Mutational analysis of a minibinder against a Bacteroidota response regulator

The target is a response regulator from Bacteroidota, or possibly one domain of it.

Target sequence: MSAPVTCFLIDDDEDDQELFTLALKKVDPTLTCVVADDCGEALEKLRKEETFMPKYIFLDLNMPRMHGKQCLMELKKIARIEHIPIIIYSTSSELKDIQETKALGASDFLTKPPLISTLTNRLAKLLYDRPAA

Starting minibinder sequence: SRERIRRRLAWYKERLVKARARAAAYRRRRPGDPGADELRDLIREGEYYLERAENFRGDEASAERFLDEVYRFMIAFIRRLREVEAA

A model of the two together, with the target as the first chain:
């Protein structure tokens, strides 16, 4: 029995969306990635579509910095999805951002790597606890 | 597996259509820029390998390798597009 795993990516950068999706499909072509271009779209989808239950949420901080952390706070208020891991996916490697997002309830922090192979390896480990093929 | 290949074919076909639209939009904004030709050429390469994978009658491993080339050209396209838009 295999249910498709859905990842929900909240990121306004079309190129980062495409790179993430390509990496995810490289890890496992059965994975589904749903994308929201901004936090308002993401919150509306999660609040309105009660059957939408992604296994993981990836949240970009590259939307205005205050906006990304505010988005995290709003996501954590949605009771239906409170158990879903929210992983920050950002170009930032600043310890302050890592510490602040963790305090706000992020499950992990993934700095957007320069090499796509690094992204595929980190996604494989996160999702399946194994290196990418 | 043949199902894995079918999933990858359908997915990359959709992504290449989107990439072609982005390349066309770039050319409209900057006609005559060599970057527009580079983007077009990367798309052509991806489409070539997609067609090879779709029509291949040999073993499944070869079809998967053609799809790996589509992946590589898609990555190259996205990175190049980011570079030319930043210039």
């Amino acid at each position: 029995m295999s249910a498709p795993v859905t990842c929900f990516l909240i990121d306004d950068d079309e190129d980062d969306q495409e790179l993430f999706t390509l990496a995810l499909k490289k890890v496992d072509p059965t994975l589904t990635c749903v994308v929201a271009d901004d936090c308002g779209e993401a919150l509306e989808k999660l609040r309105k579509e009660e059957t939408f239950m992604p296994k993981y949420i990836f949240l970009d901080l590259n939307m205005p910095r205050m906006h990304g952390k505010q988005c995290l706070m709003e996501l954590k208020k949605i009771a239906r999805i409170e158990h879903i891991p929210i992983i920050i996916y950002s170009t930032s490697s600043e310890l302050k951002d890592i510490q602040e997002t963790k305090a706000l309830g992020a499950s992990d922090f993934l700095t957007k790597p320069p090499l796509i192979s690094t992204l595929t390896n980190r996604l494989a480990k996160l999702l399946y606890d194994r290196p990418a093929a | 597996s043949r199902e894995r290949i079918r999933r990858r074919l359908a997915w990359y076909k959709e992504r290449l259509v989107k990439a072609r639209a982005r390349a066309a939009a770039y050319r409209r904004r900057r006609p005559g820029d060599p970057g527009a030709d580079e983007l077009r050429d990367l798309i052509r390469e991806g489409e070539y390998y997609l067609e090879r994978a779709e029509n291949f009658r040999g073993d499944e491993a070869s079809a998967e390798r053609f799809l790996d080339e589509v992946y590589r050209f898609m990555i190259a396209f996205i990175r190049r597009l980011r570079e030319v838009e930043a210039a």

All structures and binding effects described here, however plausible, come from computation and have not been measured.

1. The binder mutation Arg15Asp is predicted to impair binding severely. In the parent sequence, meaning the best design so far, Arg15 lies in helix 1 and forms a salt bridge with target Glu18. The mutant cannot be placed on the target with confidence. Aspartate probably both removes an attraction and brings a negative charge toward an already acidic surface, so it is not retained.

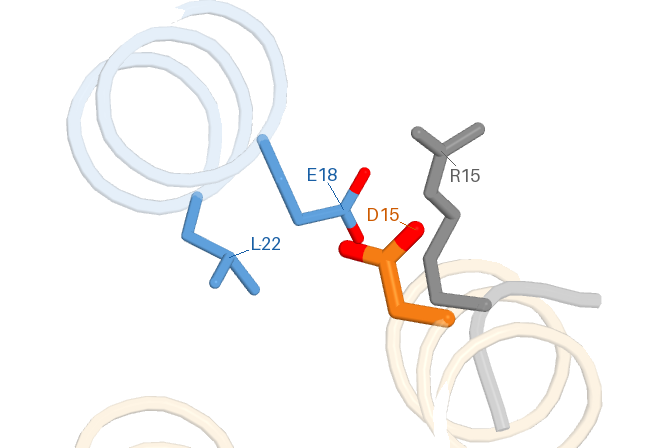
Arg15Asp near target Glu18 and Leu22, with the mutant overlaid on the parent pose, the old side chain in gray, the new one in orange and target residues in blue. Throughout, dashed lines are the polar contacts of just the one model drawn; the text follows the consensus of the predictions, so the two can differ.

2. With Ala19Leu, predicted affinity falls sharply. Ala19, also in binder helix 1, makes no consistent contact with the target, and the leucine mutant has no reliable docked arrangement. No lost contact explains the result. The larger side chain may crowd its surroundings, but this is conjecture. Alanine stays.

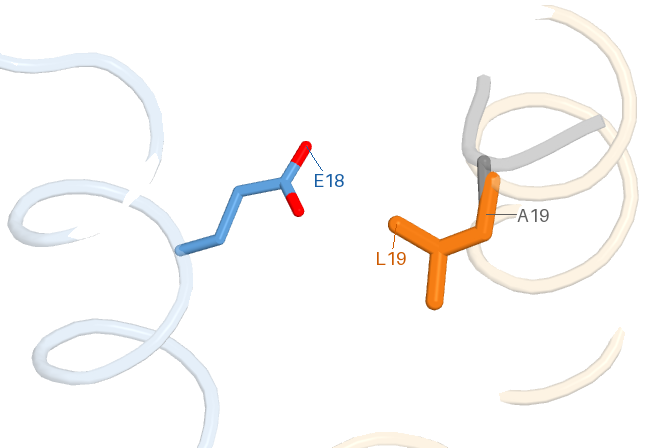
Ala19Leu shown with target Glu18.

3. Arg8Met ranks far worse than the parent sequence. Arg8 of binder helix 1 rests against target Pro29 and lies close to the like charge of target Lys26. Methionine would remove that repulsion while keeping a long, flexible side chain, yet the modelled complex becomes uncertain. The contacts do not account for so large a loss, and the mutation is discarded.

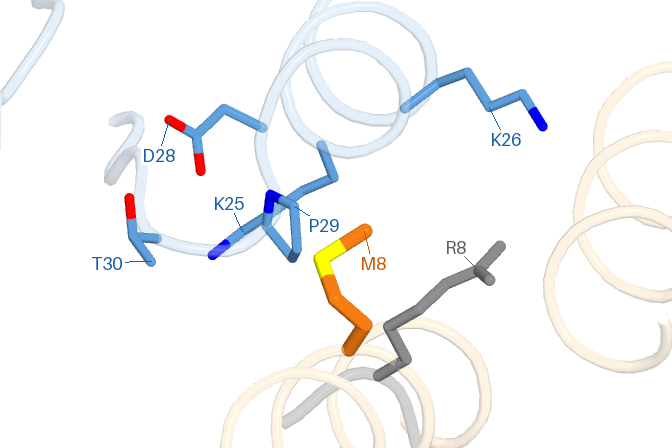
Arg8Met overlaid on the parent pose, with target Lys25, Lys26, Asp28, Pro29 and Thr30.

4. Together, Arg22Ile and Arg82Ala are predicted to be strongly deleterious. Binder Arg22, in helix 1, lies against target Glu14 and forms salt bridges with both Glu14 and Asp15. Binder Arg82, in helix 3, pairs with target Asp13, Asp15 and Asp16 and also packs against Asp15. No dependable binding mode emerges for the mutant, plausibly because neither nonpolar replacement can compensate this cluster of carboxylates. The two effects cannot be separated, and both arginines remain.

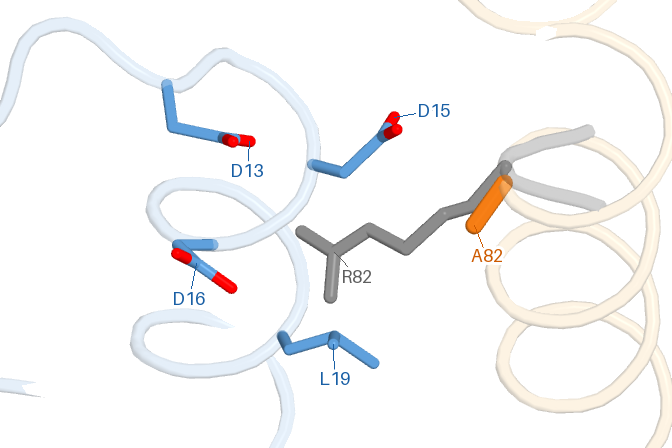
Arg82Ala from the double mutant, overlaid on the parent pose beside target Asp13, Asp15, Asp16 and Leu19.

5. Arg82Asp alone is predicted to diminish binding greatly. It replaces the binder's salt-bridge partner for target Asp13, Asp15 and Asp16 with another carboxylate, and the mutant's position on the target is left unresolved. Repulsion in place of attraction is the likely cause, which suggests that position 82 is sensitive to charge. The parent sequence is kept.

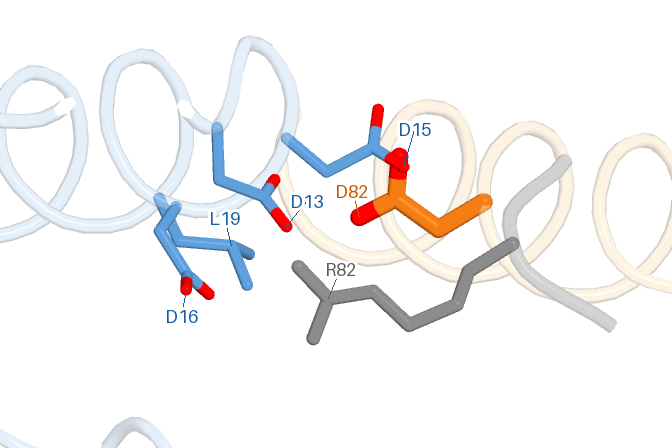
Arg82Asp superposed on the parent pose, facing target Asp13, Asp15, Asp16 and Leu19.

6. The Tyr12Trp mutant ranks much worse. Tyr12 of binder helix 1 only grazes target Leu22, so a larger ring could in principle bury more of that leucine. However, no credible complex is obtained. Such a marginal contact explains little, although the indole may be too bulky for the space available. Tyrosine is retained.

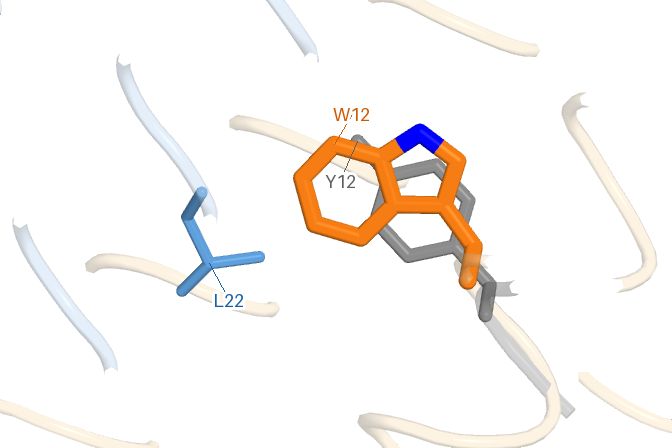
Tyr12Trp placed on the parent pose next to target Leu22.

7. Predicted affinity drops steeply when Tyr71Thr is combined with Glu85Gln, both in binder helix 3. Tyr71 packs against target Leu22 and Lys26, whereas Glu85 sits near the like charge of target Asp15. The mutant docks too uncertainly for new contacts to be assigned. Glutamine should ease the repulsion, so the loss of the aromatic ring to a short, polar threonine is the more plausible cause, though this pair does not isolate it. Neither mutation is adopted.

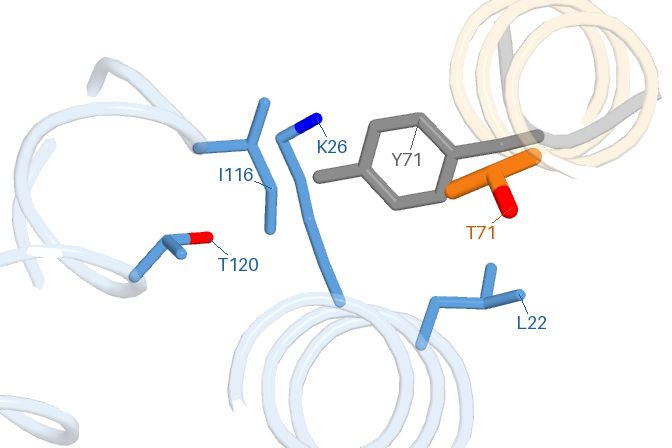
Tyr71Thr from the double mutant, with target Leu22, Lys26, Ile116 and Thr120.

8. Arg7Tyr is predicted to impair binding substantially. Arg7, early in binder helix 1, lies against Thr30 in a target loop, and the tyrosine mutant lacks a well-defined bound position. A rigid ring may fit this edge of the site less easily than a flexible, charged chain, but the original contact offers little explanation. Arg7 stays.

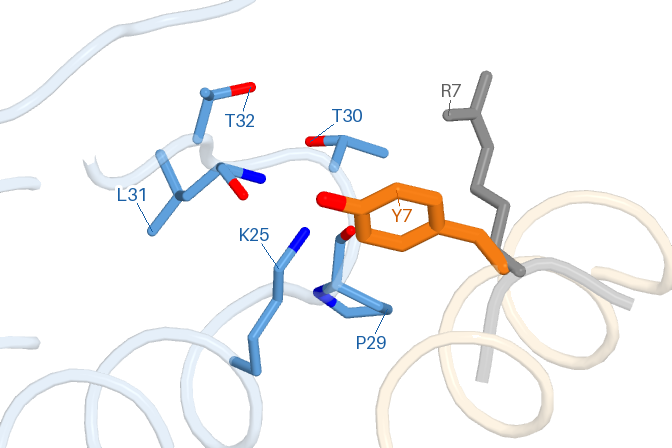
Arg7Tyr overlaid on the parent pose, with target Lys25, Pro29, Thr30, Leu31 and Thr32.

9. Tyr71Phe is predicted to improve binding. Phenylalanine preserves the binder's packing against target Leu22 and Lys26 and additionally reaches target Ile116. Without the hydroxyl group, the ring probably settles more readily among these two aliphatic residues and the hydrocarbon portion of the lysine. Read alongside the threonine mutant, this suggests that position 71 suits a side chain that is both large and nonpolar. This mutant becomes the parent sequence.

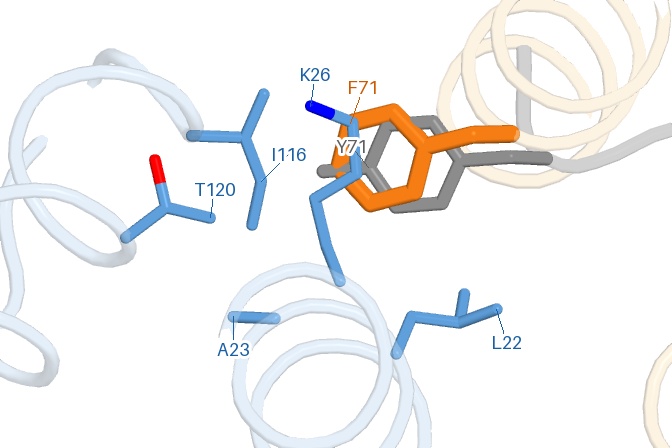
Tyr71Phe among target Leu22, Ala23, Lys26, Ile116 and Thr120.

10. The combination of Ile78Thr and Arg79Val is predicted to be highly deleterious. In binder helix 3, Ile78 packs against target Asp15, Glu18 and Leu19, and Arg79 donates a hydrogen bond to the backbone of target Pro114. The mutant has no trustworthy placement. Threonine makes a packing position more polar, valine has no side-chain donor, and both are poor helix formers. Any of these changes could contribute, and the pair is dropped.

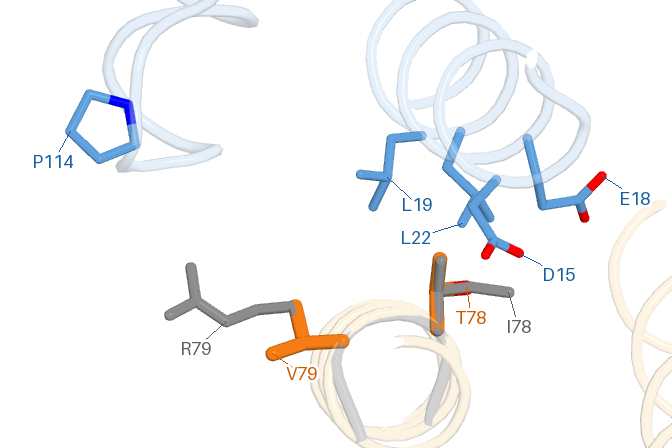
Ile78Thr and Arg79Val superposed on the parent pose, with target Asp15, Glu18, Leu19, Leu22 and Pro114.

11. Predicted affinity rises with Arg82Lys and Glu85Lys, near the end of binder helix 3. Lys82 keeps the salt bridges to target Asp13 and Asp16 and packs against Asp15, although it no longer pairs with that residue's charge. Lys85 takes up the salt bridge to Asp15, which the former glutamate would have repelled. The two lysines thus share the acidic cluster between them. Charge reversal at position 85 is an attractive explanation, but its contribution is not isolated. Both mutations enter the parent sequence.

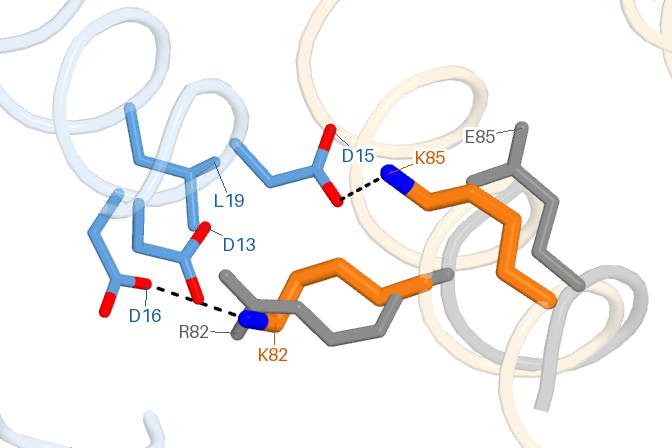
Arg82Lys and Glu85Lys beside target Asp13, Asp15, Asp16 and Leu19.

12. A mutant carrying Lys18Tyr and Ile75Leu ranks far worse. Lys18 of binder helix 1 forms a salt bridge with target Glu18, whereas the tyrosine makes no lasting contact. In helix 3, Ile75 touches target Leu19, Leu22 and Ile116, but leucine keeps only Ile116. Elsewhere, binder Arg79 loses its hydrogen bond to target Pro114, while target Lys26 gains a salt bridge with binder Asp68 and an unfavorable neighbor in binder Arg8. Leucine and isoleucine differ only in branching, so shape may matter at position 75, although the lost charge at position 18 could matter as much. Neither mutation is kept.

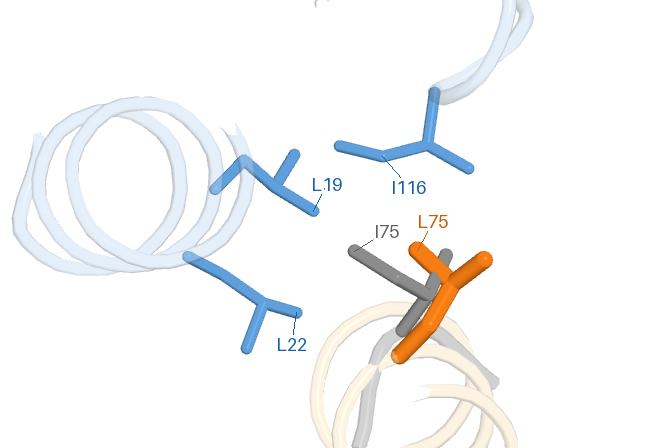
Ile75Leu from the double mutant, with target Leu19, Leu22 and Ile116.

13. Trp11Phe is predicted to boost binding. At this position in binder helix 1, phenylalanine packs against the same target residues as tryptophan, namely Thr21, Leu22 and Lys25. Binder Arg7 also gains a contact with target Pro29. The smaller ring appears sufficient to cover this patch and may let the helix sit more closely against the neighboring loop. Phe11 is carried forward in the new parent sequence.

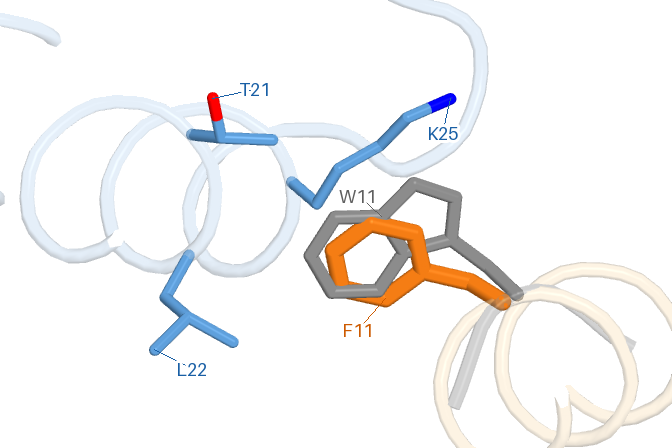
Trp11Phe against target Thr21, Leu22 and Lys25.

14. Arg8Lys together with Lys85Glu is predicted to diminish binding. Binder Lys8 still rests against target Pro29, but Glu85 exchanges the salt bridge with target Asp15 for an encounter between like charges. Binder Ile75 also loses contact with target Leu19. New contacts from binder Tyr12 to target Leu22 and from binder Asp68 to target Lys26 apparently do not compensate. The result agrees with a preference for positive charge at position 85, although an effect of Arg8Lys cannot be excluded. The parent sequence is unchanged.

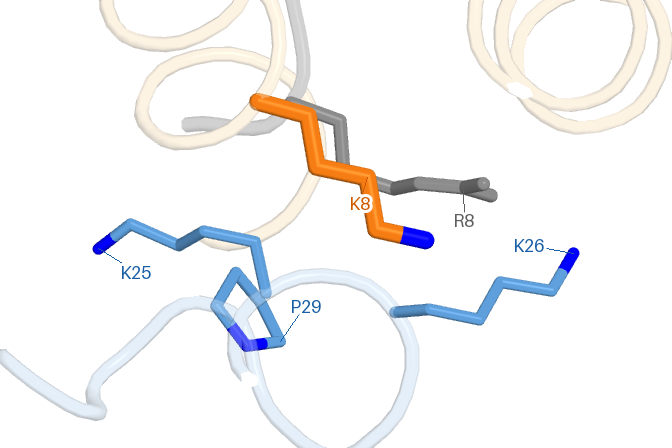
Arg8Lys from the double mutant, with target Lys25, Lys26 and Pro29.

15. Predicted affinity falls greatly with Arg22Trp and Lys85Tyr. In the parent sequence, binder Arg22 forms salt bridges with target Glu14 and Asp15, and binder Lys85 pairs with Asp15 from the other helix. With both replaced, the orientation of the binder becomes uncertain. Bulky, neutral rings are probably poor partners for these carboxylates, though the share of each mutation is unknown. Both are rejected.

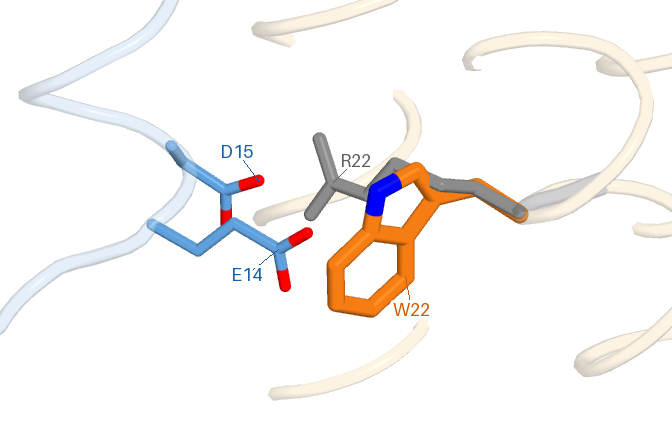
Arg22Trp from the double mutant, overlaid on the parent pose near target Glu14 and Asp15.

16. Ile78Val is predicted to be essentially neutral. Like isoleucine, valine at this binder position packs against target Asp15, Glu18 and Leu19, so the extra carbon seems dispensable. Valine is similar in size to the threonine tried earlier, which suggests that polarity at position 78, the accompanying Arg79Val, or both caused that loss. With no clear gain, Ile78 remains.

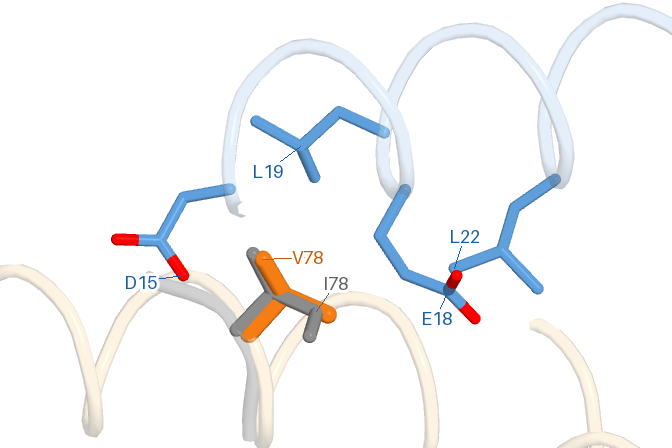
Ile78Val with target Asp15, Glu18, Leu19 and Leu22.

The best design overall carries Trp11Phe, Tyr71Phe, Arg82Lys and Glu85Lys. It ranks far better than the starting design, and its interface is predicted with confidence.

Final minibinder sequence: SRERIRRRLAFYKERLVKARARAAAYRRRRPGDPGADELRDLIREGEYYLERAENFRGDEASAERFLDEVFRFMIAFIRRLKEVKAA

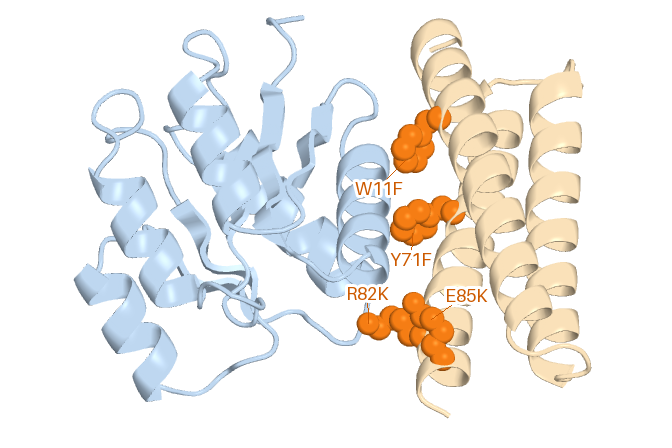
The final complex, with the target in pale blue, the binder in pale orange and side chains that differ from the starting design as orange spheres.

For this target, the predictions favor a closely fitted nonpolar center supplied by binder helices 1 and 3. Phenylalanine is preferred to tryptophan at position 11, over target Thr21, Leu22 and Lys25, and to tyrosine at position 71, against target Leu22, Lys26 and Ile116. Binder Met74 and Ile75 add to the packing around target Leu22, with Ile75 also reaching Leu19 and Ile116. Position 78 accepts either isoleucine or valine.

Beside this center, the predictions favor positive charge facing the target's acidic residues. Binder Arg15 pairs with Glu18, Arg22 with Glu14 and Asp15, Lys82 with Asp13 and Asp16, and Lys85 with Asp15. At the edges, binder Arg4, Arg7 and Arg8 lie against the target loop containing Pro29 and Thr30, and Arg79 bonds to the backbone of target Pro114.

The predictions argue against acidic residues at binder positions 15 and 82, added bulk at 12 and 19, tyrosine at 7 and methionine at 8. They also disfavor glutamate at 85, loss of the basic residues at 18, 22 and 79, threonine at 71 or 78, and leucine at 75, although these cautions rest on paired mutations and are less certain.